Interviewer: The target is the N-terminal domain of Recombination protein O, a DNA repair protein, from Thermocrinis minervae: MSSKARILVLKRFLAGDEDLIAKVYGIFGIESAFVRKGVLPESPFFGIFEPFNMMELCFEEKNGIVIPLDVSDLEPLSYLSLESYQRYLWMSAVASFILKYAQFYDEKLFSTFTFYLKKRVTNVKAFYLRLFIDFMNALGIYNLNVFGEEERRLLHIIESSDEKYLSRLKIDELLYRKTLKALEERIQNSL
The starting binder is a 64-residue minibinder: MSKEEEIEKLRKKYLKFFSKFMKDFLEAIKNDDDSSPDLIEDLINFLTIFYNRFIYEVKKIMKK

Backbone model:
């Protein structure tokens, strides 16, 4: 029995000498897709299951693993990551965020993630915090009252400021890391 | 446009990608070895995406 879903490729691994495992996000949540001979140029799937790519996937599930059967509507976002090291780093950060925190599917979350993946970001700290806020708001768990004074002030600025201001915002490294830790703990304790 | 002209245009674009990436990467090494969690992993991942995407696009042009 085959299924169809819109998916986002988050990460890829070599399996053995010639096979590919891709971590993908879709209606099934996060799953591993096994792409037989996927690293070989002669494979019909060569160059398709690259990080950040979006596509319509026809697949079967076998033993908790996604087996691709056909691909359509390929949107090769991996191409954007080639434009600069900064863009690669940002897109990698978004993909890592999804892998770590998005353990279930939601259409609003999928749209949010693709928006941030495509976004050209000049201030990684500011926009990464905003991604956390948007994620937590989508889950209904964002609450400033659980954070310390300094963290609350920073998060309020991140939430309420336009993108131009955020692009120029200087964020203290120690406060940034403290704020990230608090956000992560909130996510882990609330779900 | 001929296949040769399309591939030459693609080559020039990918050379720009490589040059821009390497400029930024070398600057990251120079300024702070800890600025990226694993600078070598970043380079490997970039080169893998670069190679696979370039070859994919060449194959697409050759099919025309």
């Amino acid at each position: 029995m085959s299924s169809k879903a819109r998916i986002l490729v988050l990460k890829r691994f070599l399996a053995g000498d010639e096979d590919l495992i891709a971590k993908v996000y879709g209606i099934f949540g996060i799953e591993s897709a096994f792409v037989r001979k996927g690293v070989l140029p002669e494979s019909p799937f060569f160059g398709i299951f690259e990080p950040f790519n979006m596509m319509e996937l026809c697949f079967e599930e076998k033993n908790g693993i996604v087996i691709p059967l056909d691909v359509s509507d390929l949107e090769p976002l991996s191409y954007l990551s080639l434009e600069s090291y900064q863009r690669y780093l940002w897109m990698s950060a978004v993909a890592s965020f999804i892998l770590k925190y998005a353990q279930f599917y939601d259409e609003k979350l999928f749209s949010t993630f693709t928006f941030y993946l495509k976004k050209r970001v000049t201030n990684v700290k500011a926009f990464y915090l905003r991604l956390f806020i948007d994620f937590m708001n989508a889950l209904g768990i964002y609450n400033l009252n659980v954070f310390g004074e300094e963290e609350r002030r920073l998060l309020h600025i991140i939430e309420s400021s336009d993108e131009k201001y955020l692009s120029r915002l200087k964020i203290d490294e120690l406060l940034y890391r403290k704020t990230l830790k608090a956000l992560e703990e909130r996510i882990q304790n609330s779900l | 446009m001929s296949k040769e002209e399309e591939i030459e245009k693609l080559r020039k674009k990918y050379l720009k990608f490589f040059s821009k990436f390497m400029k930024d990467f070398l600057e990251a090494i120079k300024n702070d070895d800890d600025s990226s969690p694993d600078l070598i992993e970043d380079l490997i991942n970039f080169l893998t995406i670069f190679y696979n995407r370039f070859i994919y696009e060449v194959k697409k042009i050759m099919k025309k």
Where do the two meet?

Designer: Two binder helices lie against a target helix running from Ser78 to Leu89, where Tyr79, Leu82, Tyr85 and Tyr88 offer aromatic and greasy surface. The second binder helix also reaches target loops around Pro41 to Pro51, including Glu50. On the binder, Phe17 sits against the target's Tyr79, Leu82 and Glu83, while Asp42 and Asn45 hydrogen-bond to its Tyr85 and Tyr88. Every structure here, and every effect on binding, comes from a prediction model scoring the interface, not from an experiment.

Interviewer: The first step makes four edits: leucine in place of Phe21, asparagine in place of Asp42, tyrosine in place of Phe50 and glutamate in place of Arg53. What do the old residues do?

Designer: Phe21 lies against the target's Tyr85, and Asp42 hydrogen-bonds to that same tyrosine while also touching Tyr88. Phe50 covers Leu82, and Arg53 rests on Pro76 and Leu82. The set is predicted to be severely damaging, so the starting design remains the baseline. Asn42 keeps its contacts but not the hydrogen bond. Glu53 gains hydrogen bonds to the target's Ser78 and Tyr79, yet it also sits near Glu50, and two negative charges there probably repel. The four edits come together, so no single one can be blamed.

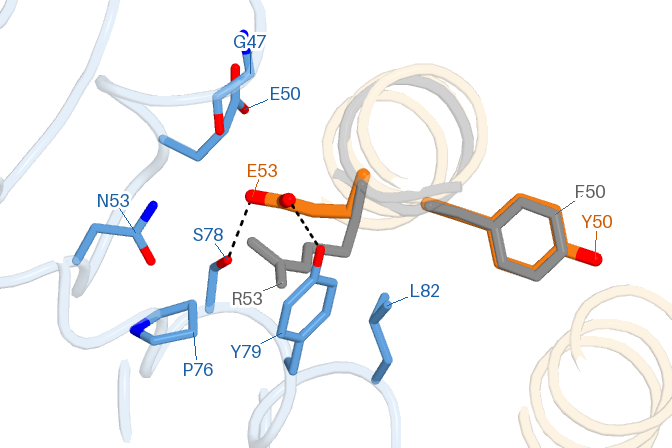
Glutamate in place of Arg53 and tyrosine in place of Phe50, near the target's Glu50, Pro76, Ser78, Tyr79 and Leu82, with the old side chains in gray, the new ones in orange and the target in blue. The close-ups each come from a single predicted structure, whose polar contacts are dashed; the description keeps to bonds found in a majority of the models.

Interviewer: Next, from that same baseline: histidine in place of Phe17, serine in place of Asp42, arginine in place of Asn45 and tryptophan in place of Phe50.

Designer: Phe17 touches Tyr79, Leu82 and Glu83 of the target. Asp42 and Asn45 supply the hydrogen bonds to Tyr85 and Tyr88, and Phe50 covers Leu82. The modelled interaction gets much weaker, and the baseline stands. The model doesn't settle on a reliable placement for the new side chains, so there are no contacts to read. One plausible factor is that histidine is more polar than the phenylalanine it replaces against a greasy patch.

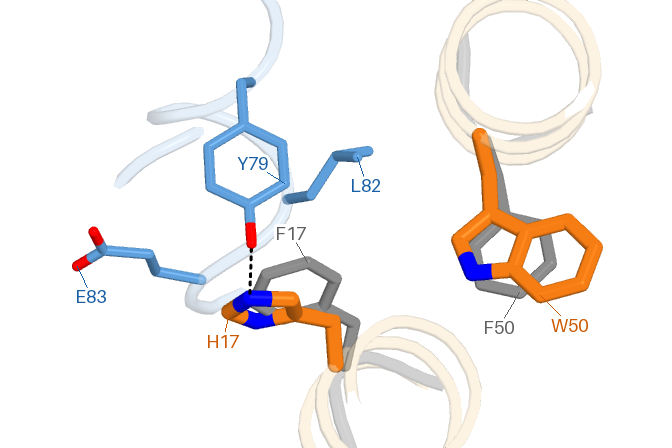
Histidine in place of Phe17 and tryptophan in place of Phe50, beside the target's Tyr79, Leu82 and Glu83.

Interviewer: Then three edits: valine in place of Phe21, phenylalanine in place of Ile49 and isoleucine in place of Tyr56. What is at stake?

Designer: Phe21 meets the target's Tyr85. Ile49 nestles among Pro51, Ser78 and Leu82, and Tyr56 leans on Gly47 in the loop. This combination ranks far lower, and nothing is carried forward. Again the predicted placement is too uncertain to give contacts. Valine is smaller than phenylalanine and has no ring to set against Tyr85, which may contribute, but the step can't separate the three edits.

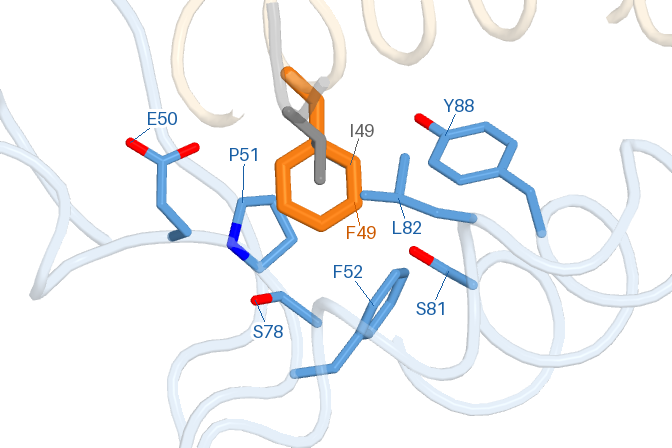
Phenylalanine in place of Ile49, near the target's Pro51, Ser78, Leu82 and Tyr88.

Interviewer: The next step stays on the first helix: leucine in place of Phe17, tryptophan in place of Phe25 and leucine in place of Ala28.

Designer: Phe17 has the contacts already described, with Tyr79, Leu82 and Glu83. Phe25 and Ala28 both touch the target's Tyr85. The result is a predicted loss, plain but not among the largest, and the baseline doesn't change. All three new side chains keep their predecessors' target contacts, and the binder's Leu39 now reaches Tyr85 too. Elsewhere, Lys13 loses its hydrogen bond to Tyr79, and Tyr14 moves off Leu82. Leucine's lack of an aromatic ring at 17 may matter, though the contacts don't prove it.

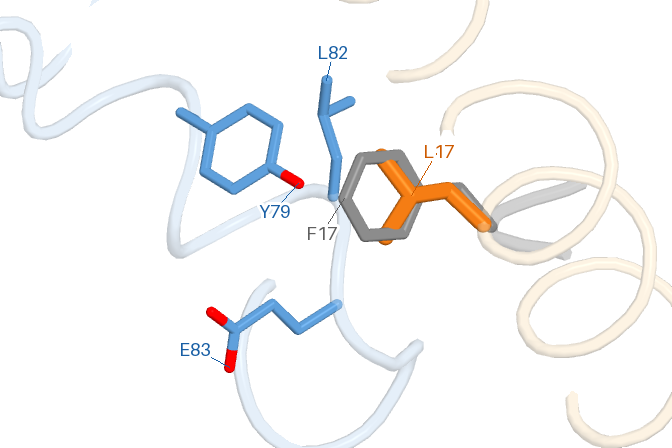
Leucine in place of Phe17, beside the target's Tyr79, Leu82 and Glu83.

Interviewer: Now tyrosine in place of Phe17, leucine in place of Phe46 and phenylalanine in place of Tyr51.

Designer: Phe17 is the same anchor as before. The binder's Phe46 covers the target's Leu82, and Tyr51 only grazes Pro41 and Phe46 in the target loop. The modelled interaction becomes far weaker, so these edits are dropped. Tyr17 and Phe51 have no lasting contact with the target, and Leu46 shifts to Tyr85 and Tyr88. Phe21 also comes away from Tyr85. Tyrosine's added polar hydroxyl may suit the greasy spot at 17 poorly.

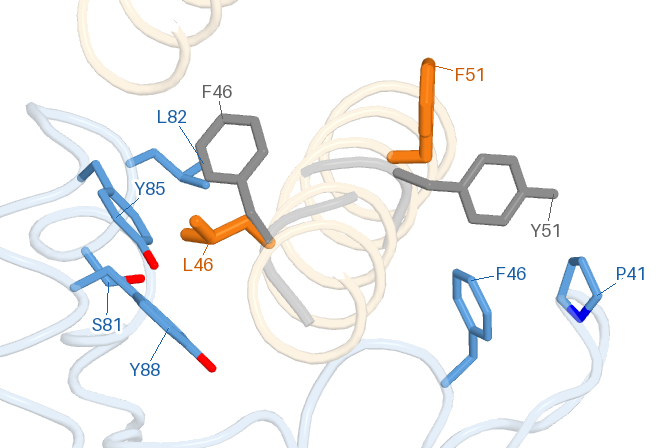
Leucine in place of the binder's Phe46 and phenylalanine in place of Tyr51, near the target's Pro41, Phe46, Leu82, Tyr85 and Tyr88.

Interviewer: Four edits follow: valine in place of Phe17, isoleucine in place of Asp24, asparagine in place of Arg53 and methionine in place of Tyr56.

Designer: Besides Phe17, this affects Asp24, which touches the target's Tyr85 and Gln86, Arg53 on Pro76 and Leu82, and Tyr56 on Gly47. The group is predicted to be heavily damaging, and the baseline holds. Val17 just brushes Leu82, and Ile24 loses Gln86. There are gains: Asn53 hydrogen-bonds to Ser78, Met56 adds contact with the target's Phe46, and the binder's Glu41 forms a salt bridge with the target's Lys11. They don't make up for the rest. Valine is probably too small to fill phenylalanine's place at 17.

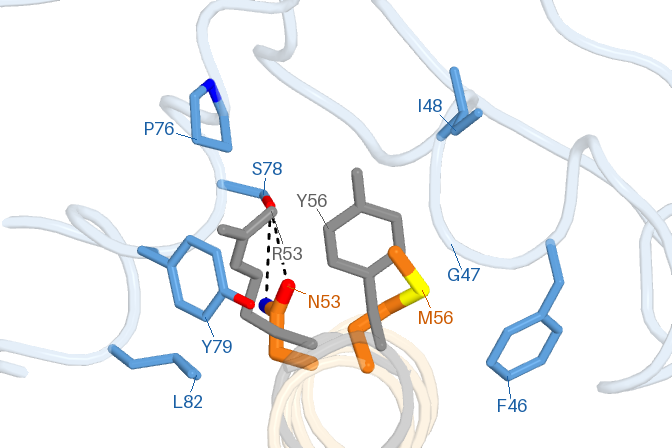
Asparagine in place of Arg53 and methionine in place of Tyr56, near the target's Phe46, Gly47, Pro76, Ser78, Tyr79 and Leu82.

Interviewer: The next set is more charged: glutamate in place of Asp24, aspartate in place of Asn45, glutamate in place of Thr48 and arginine in place of Phe50.

Designer: Asp24 touches Tyr85 and Gln86, Asn45 hydrogen-bonds to Tyr88, Thr48 lies at the edge of contact with Arg12 and Glu50, and Phe50 covers Leu82, all on the target. There is a large predicted loss, and the baseline stays put. On paper, several contacts look good: Glu24 hydrogen-bonds to the backbone of Tyr85 and Gln86, Asp45 keeps its bond to Tyr88, and Glu48 forms a salt bridge with Arg12. Arg50 loses most of its contact with Leu82, and Tyr56 leaves Gly47. The contacts don't explain so large a drop.

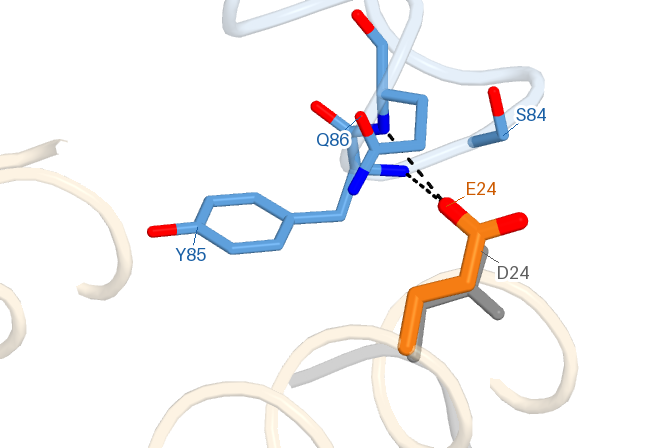
Glutamate in place of Asp24, beside the target's Ser84, Tyr85 and Gln86.

Interviewer: Next come tryptophan in place of Phe25, tyrosine in place of Phe46 and methionine in place of Arg53.

Designer: Phe25 sits on the target's Tyr85, the binder's Phe46 on Leu82, and Arg53 on Pro76 and Leu82. Together they are predicted to be advantageous, a plain gain, and all three enter the baseline. Trp25 stays on Tyr85, and Tyr46 keeps Leu82 while adding a hydrogen bond to its backbone. Met53 now touches Glu50 and Ser78, and Tyr56 reaches Leu74. Tyrosine's mix of ring and hydroxyl may help at 46, but the gain belongs to the set.

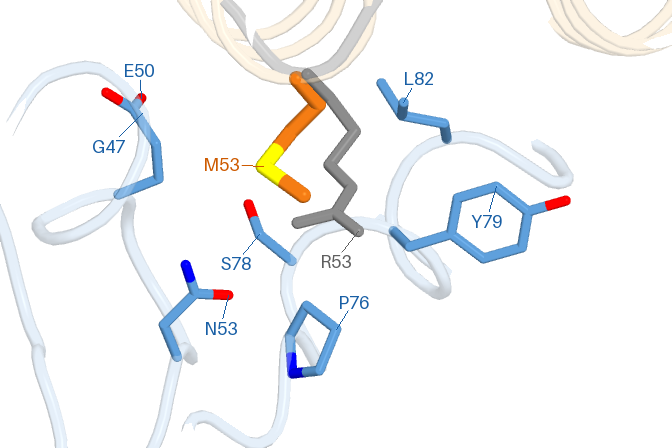
Methionine in place of Arg53, near the target's Glu50, Pro76, Ser78, Tyr79 and Leu82.

Interviewer: On that new baseline, the step is phenylalanine in place of Lys13, tyrosine in place of Lys20, isoleucine in place of Phe21 and threonine in place of Asp24.

Designer: Lys13 hydrogen-bonds to the target's Tyr79, Lys20 skims Glu83, Phe21 holds Tyr85, and Asp24 touches Tyr85 and Gln86. The variant ranks far lower, and the baseline is unchanged. Phe13 and Thr24 have no steady hold on the target, Tyr20 does no more than Lys20 did, and Ile21 makes only marginal contacts. Tyr14 does gain a hydrogen bond to Tyr79. Isoleucine's missing ring is a likely handicap opposite Tyr85.

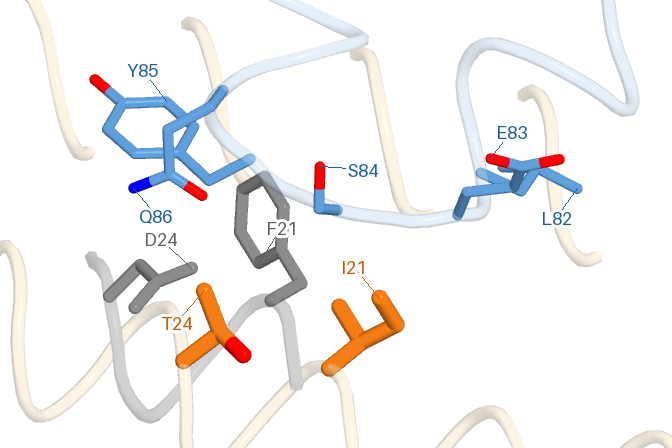
Threonine in place of Asp24 and isoleucine in place of Phe21, near the target's Leu82, Glu83, Ser84, Tyr85 and Gln86.

Interviewer: Then isoleucine in place of Phe17, leucine in place of Asn45, proline in place of Met53 and arginine in place of Glu57.

Designer: Phe17 and Asn45 still have their roles on the target helix, Met53 touches Glu50 and Ser78, and Glu57 just meets Tyr79. The modelled interaction weakens drastically, and none of the four is kept. No dependable placement emerges, so contacts can't be compared. Proline tends to disrupt a helix, and position 53 lies within one, so that is a reasonable suspect, though not an isolated cause.

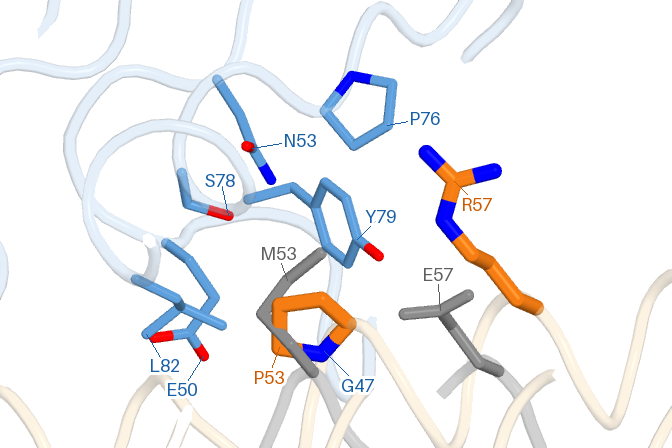
Proline in place of Met53 and arginine in place of Glu57, near the target's Glu50, Pro76, Ser78, Tyr79 and Leu82.

Interviewer: Glutamate in place of Asp24 returns, now with glutamate in place of Asp38, arginine in place of Tyr51 and tyrosine in place of Glu57.

Designer: Asp24 touches Tyr85 and Gln86, Asp38 has no steady target contact, Tyr51 lies on the target's Phe46, and Glu57 is at the fringe of Tyr79. This one is a predicted gain, and all four edits join the baseline. Glu24 again hydrogen-bonds to the backbone of Tyr85 and Gln86, and Tyr57 now sits firmly on Tyr79. Arg51 has only light contact, Glu38 none, and Lys13 gives up its hydrogen bond to Tyr79. An aromatic ring at 57 plausibly suits Tyr79, but the step doesn't isolate it.

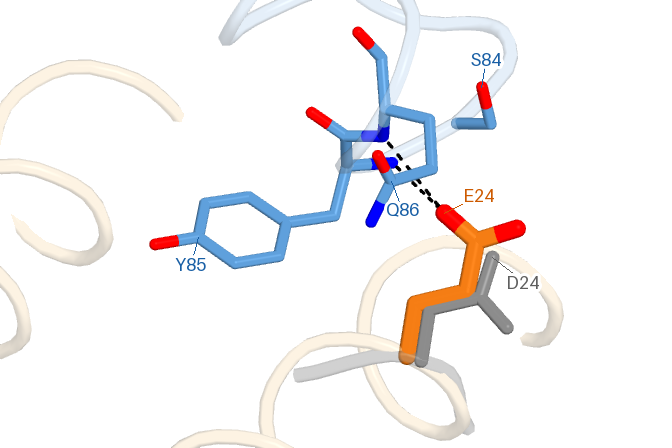
Glutamate in place of Asp24, shown with the target's Ser84, Tyr85 and Gln86.

Interviewer: From there: arginine in place of Lys13, alanine in place of Tyr46, glutamine in place of Ile49 and alanine in place of Ile55.

Designer: Lys13 is now only close to Tyr79. Tyr46 covers Leu82 and hydrogen-bonds to its backbone, Ile49 touches Pro51, Ser78 and Leu82, and Ile55 meets the target's Phe46. The combination is predicted to be damaging, and the baseline remains. Arg13 hydrogen-bonds to Tyr79, and Gln49 to Ser78 and Ser81, but Ala46 abandons Leu82 for Tyr88, and Asn45 loses Tyr88 altogether. Alanine is probably too small to replace tyrosine at 46.

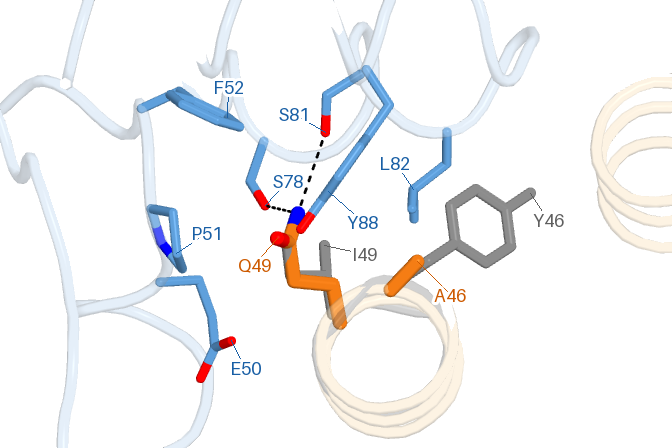
Glutamine in place of Ile49 and alanine in place of Tyr46, near the target's Pro51, Ser78, Ser81, Leu82 and Tyr88.

Interviewer: The following step goes bulkier in places: tryptophan in place of Phe21, tryptophan in place of Thr48, isoleucine in place of Phe50 and histidine in place of Asn52.

Designer: Phe21 touches the target's Ser84 and Tyr85, Thr48 skirts Arg12, Phe50 covers Leu82, and Asn52 both touches Phe46 and hydrogen-bonds to Glu50. The modelled interaction gets weaker, and the edits are left out. Yet Trp21 spreads over Leu82, Ser84, Tyr85 and Tyr88, and Trp48 reaches Arg12, Leu20 and Val39. His52 loses the link to Glu50, although Trp48 makes one. More contacts accompany a worse prediction, and the contact list doesn't say why.

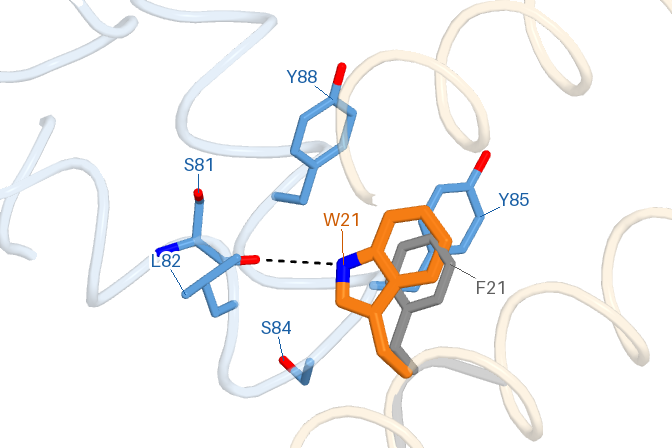
Tryptophan in place of Phe21, near the target's Ser81, Leu82, Ser84, Tyr85 and Tyr88.

Interviewer: Next, arginine in place of Lys13, phenylalanine in place of Tyr14 and threonine in place of Phe18.

Designer: Lys13 approaches Tyr79, Tyr14 lies on the target's Tyr79 and Leu82, and Phe18 has no steady target contact. The trio is predicted to be tolerated, with essentially no change, so the baseline is kept as it is. Arg13 gains a hydrogen bond to Tyr79, and Phe14 holds both of Tyr14's partners. The ring at 14 probably matters more than its hydroxyl.

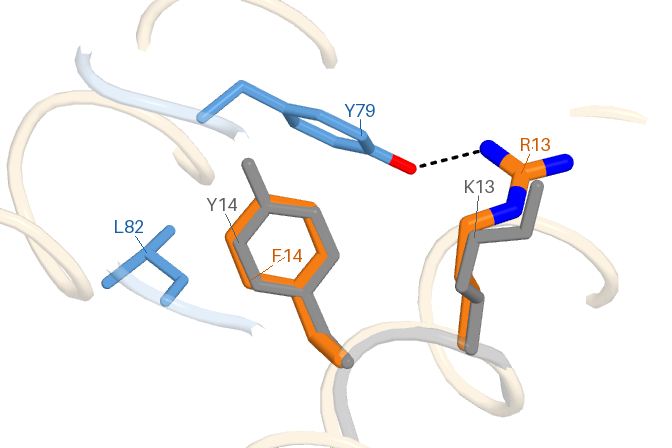
Phenylalanine in place of Tyr14 and arginine in place of Lys13, beside the target's Tyr79 and Leu82.

Interviewer: And arginine in place of Lys13 again, with aspartate in place of Leu15, arginine in place of Phe50 and leucine in place of Met62?

Designer: Lys13 and Phe50 face Tyr79 and Leu82 respectively, while Leu15 and Met62 have no steady target contact. The prediction barely moves, and the baseline is retained. Arg13 hydrogen-bonds to Tyr79, but Arg50 mostly lets go of Leu82. A small gain may be offsetting a small loss, or neither may matter much.

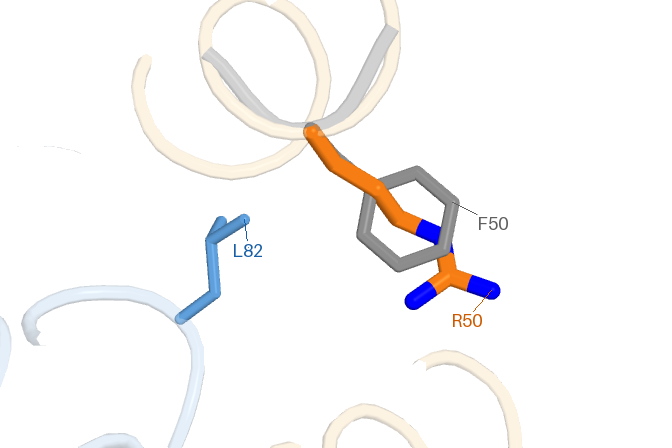
Arginine in place of Phe50, beside the target's Leu82.

Interviewer: That is the last step. Which design stands at the end?

Designer: The baseline set by the step that brings in Tyr57 ranks best, far above the start in the predictions. It differs by Glu24, Trp25, Glu38, Tyr46, Arg51, Met53 and Tyr57: MSKEEEIEKLRKKYLKFFSKFMKEWLEAIKNDDDSSPELIEDLINYLTIFRNMFIYYVKKIMKK

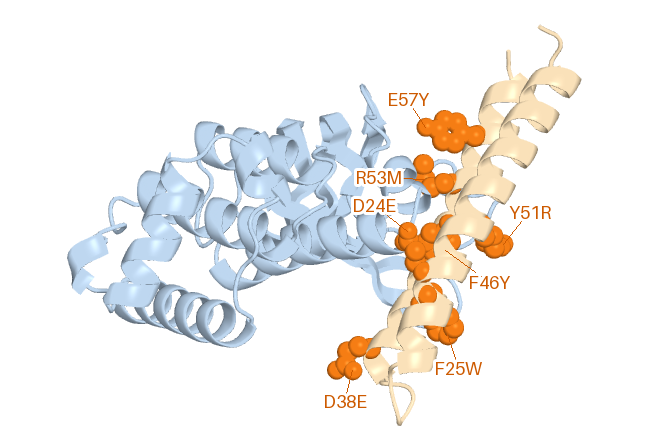
The whole final complex, with the target in pale blue, the binder in pale orange and the side chains that differ from the start as orange spheres.

Interviewer: What does this target want from a binder?

Designer: The predictions favor an aromatic face against the target's Tyr79, Leu82 and Tyr85. Keep phenylalanine at 17 and 21: every replacement tried there falls in a losing step, though always with companions. An aromatic ring at 14 is enough, with or without the hydroxyl. Tryptophan at 25 appears in both a loss and a gain, so it depends on its partners.

On the second helix, the predictions favor tyrosine at 46, which covers Leu82 and bonds to its backbone; leucine and alanine there both accompany losses. They also favor isoleucine at 49, methionine at 53 and tyrosine at 57. Near the target's Glu50, avoid adding negative charge at 53, and avoid proline within the helix.

For polar contacts, keep Asp42 and Asn45 facing Tyr85 and Tyr88. Position 24 seems to want an acid: isoleucine and threonine accompany losses, while glutamate appears in one loss and one gain. Position 50 is less clear, since arginine is tolerated in one set but present in a heavy loss in another. Finally, extra contacts alone don't ensure a better prediction, and whether any of these designs truly binds remains unknown.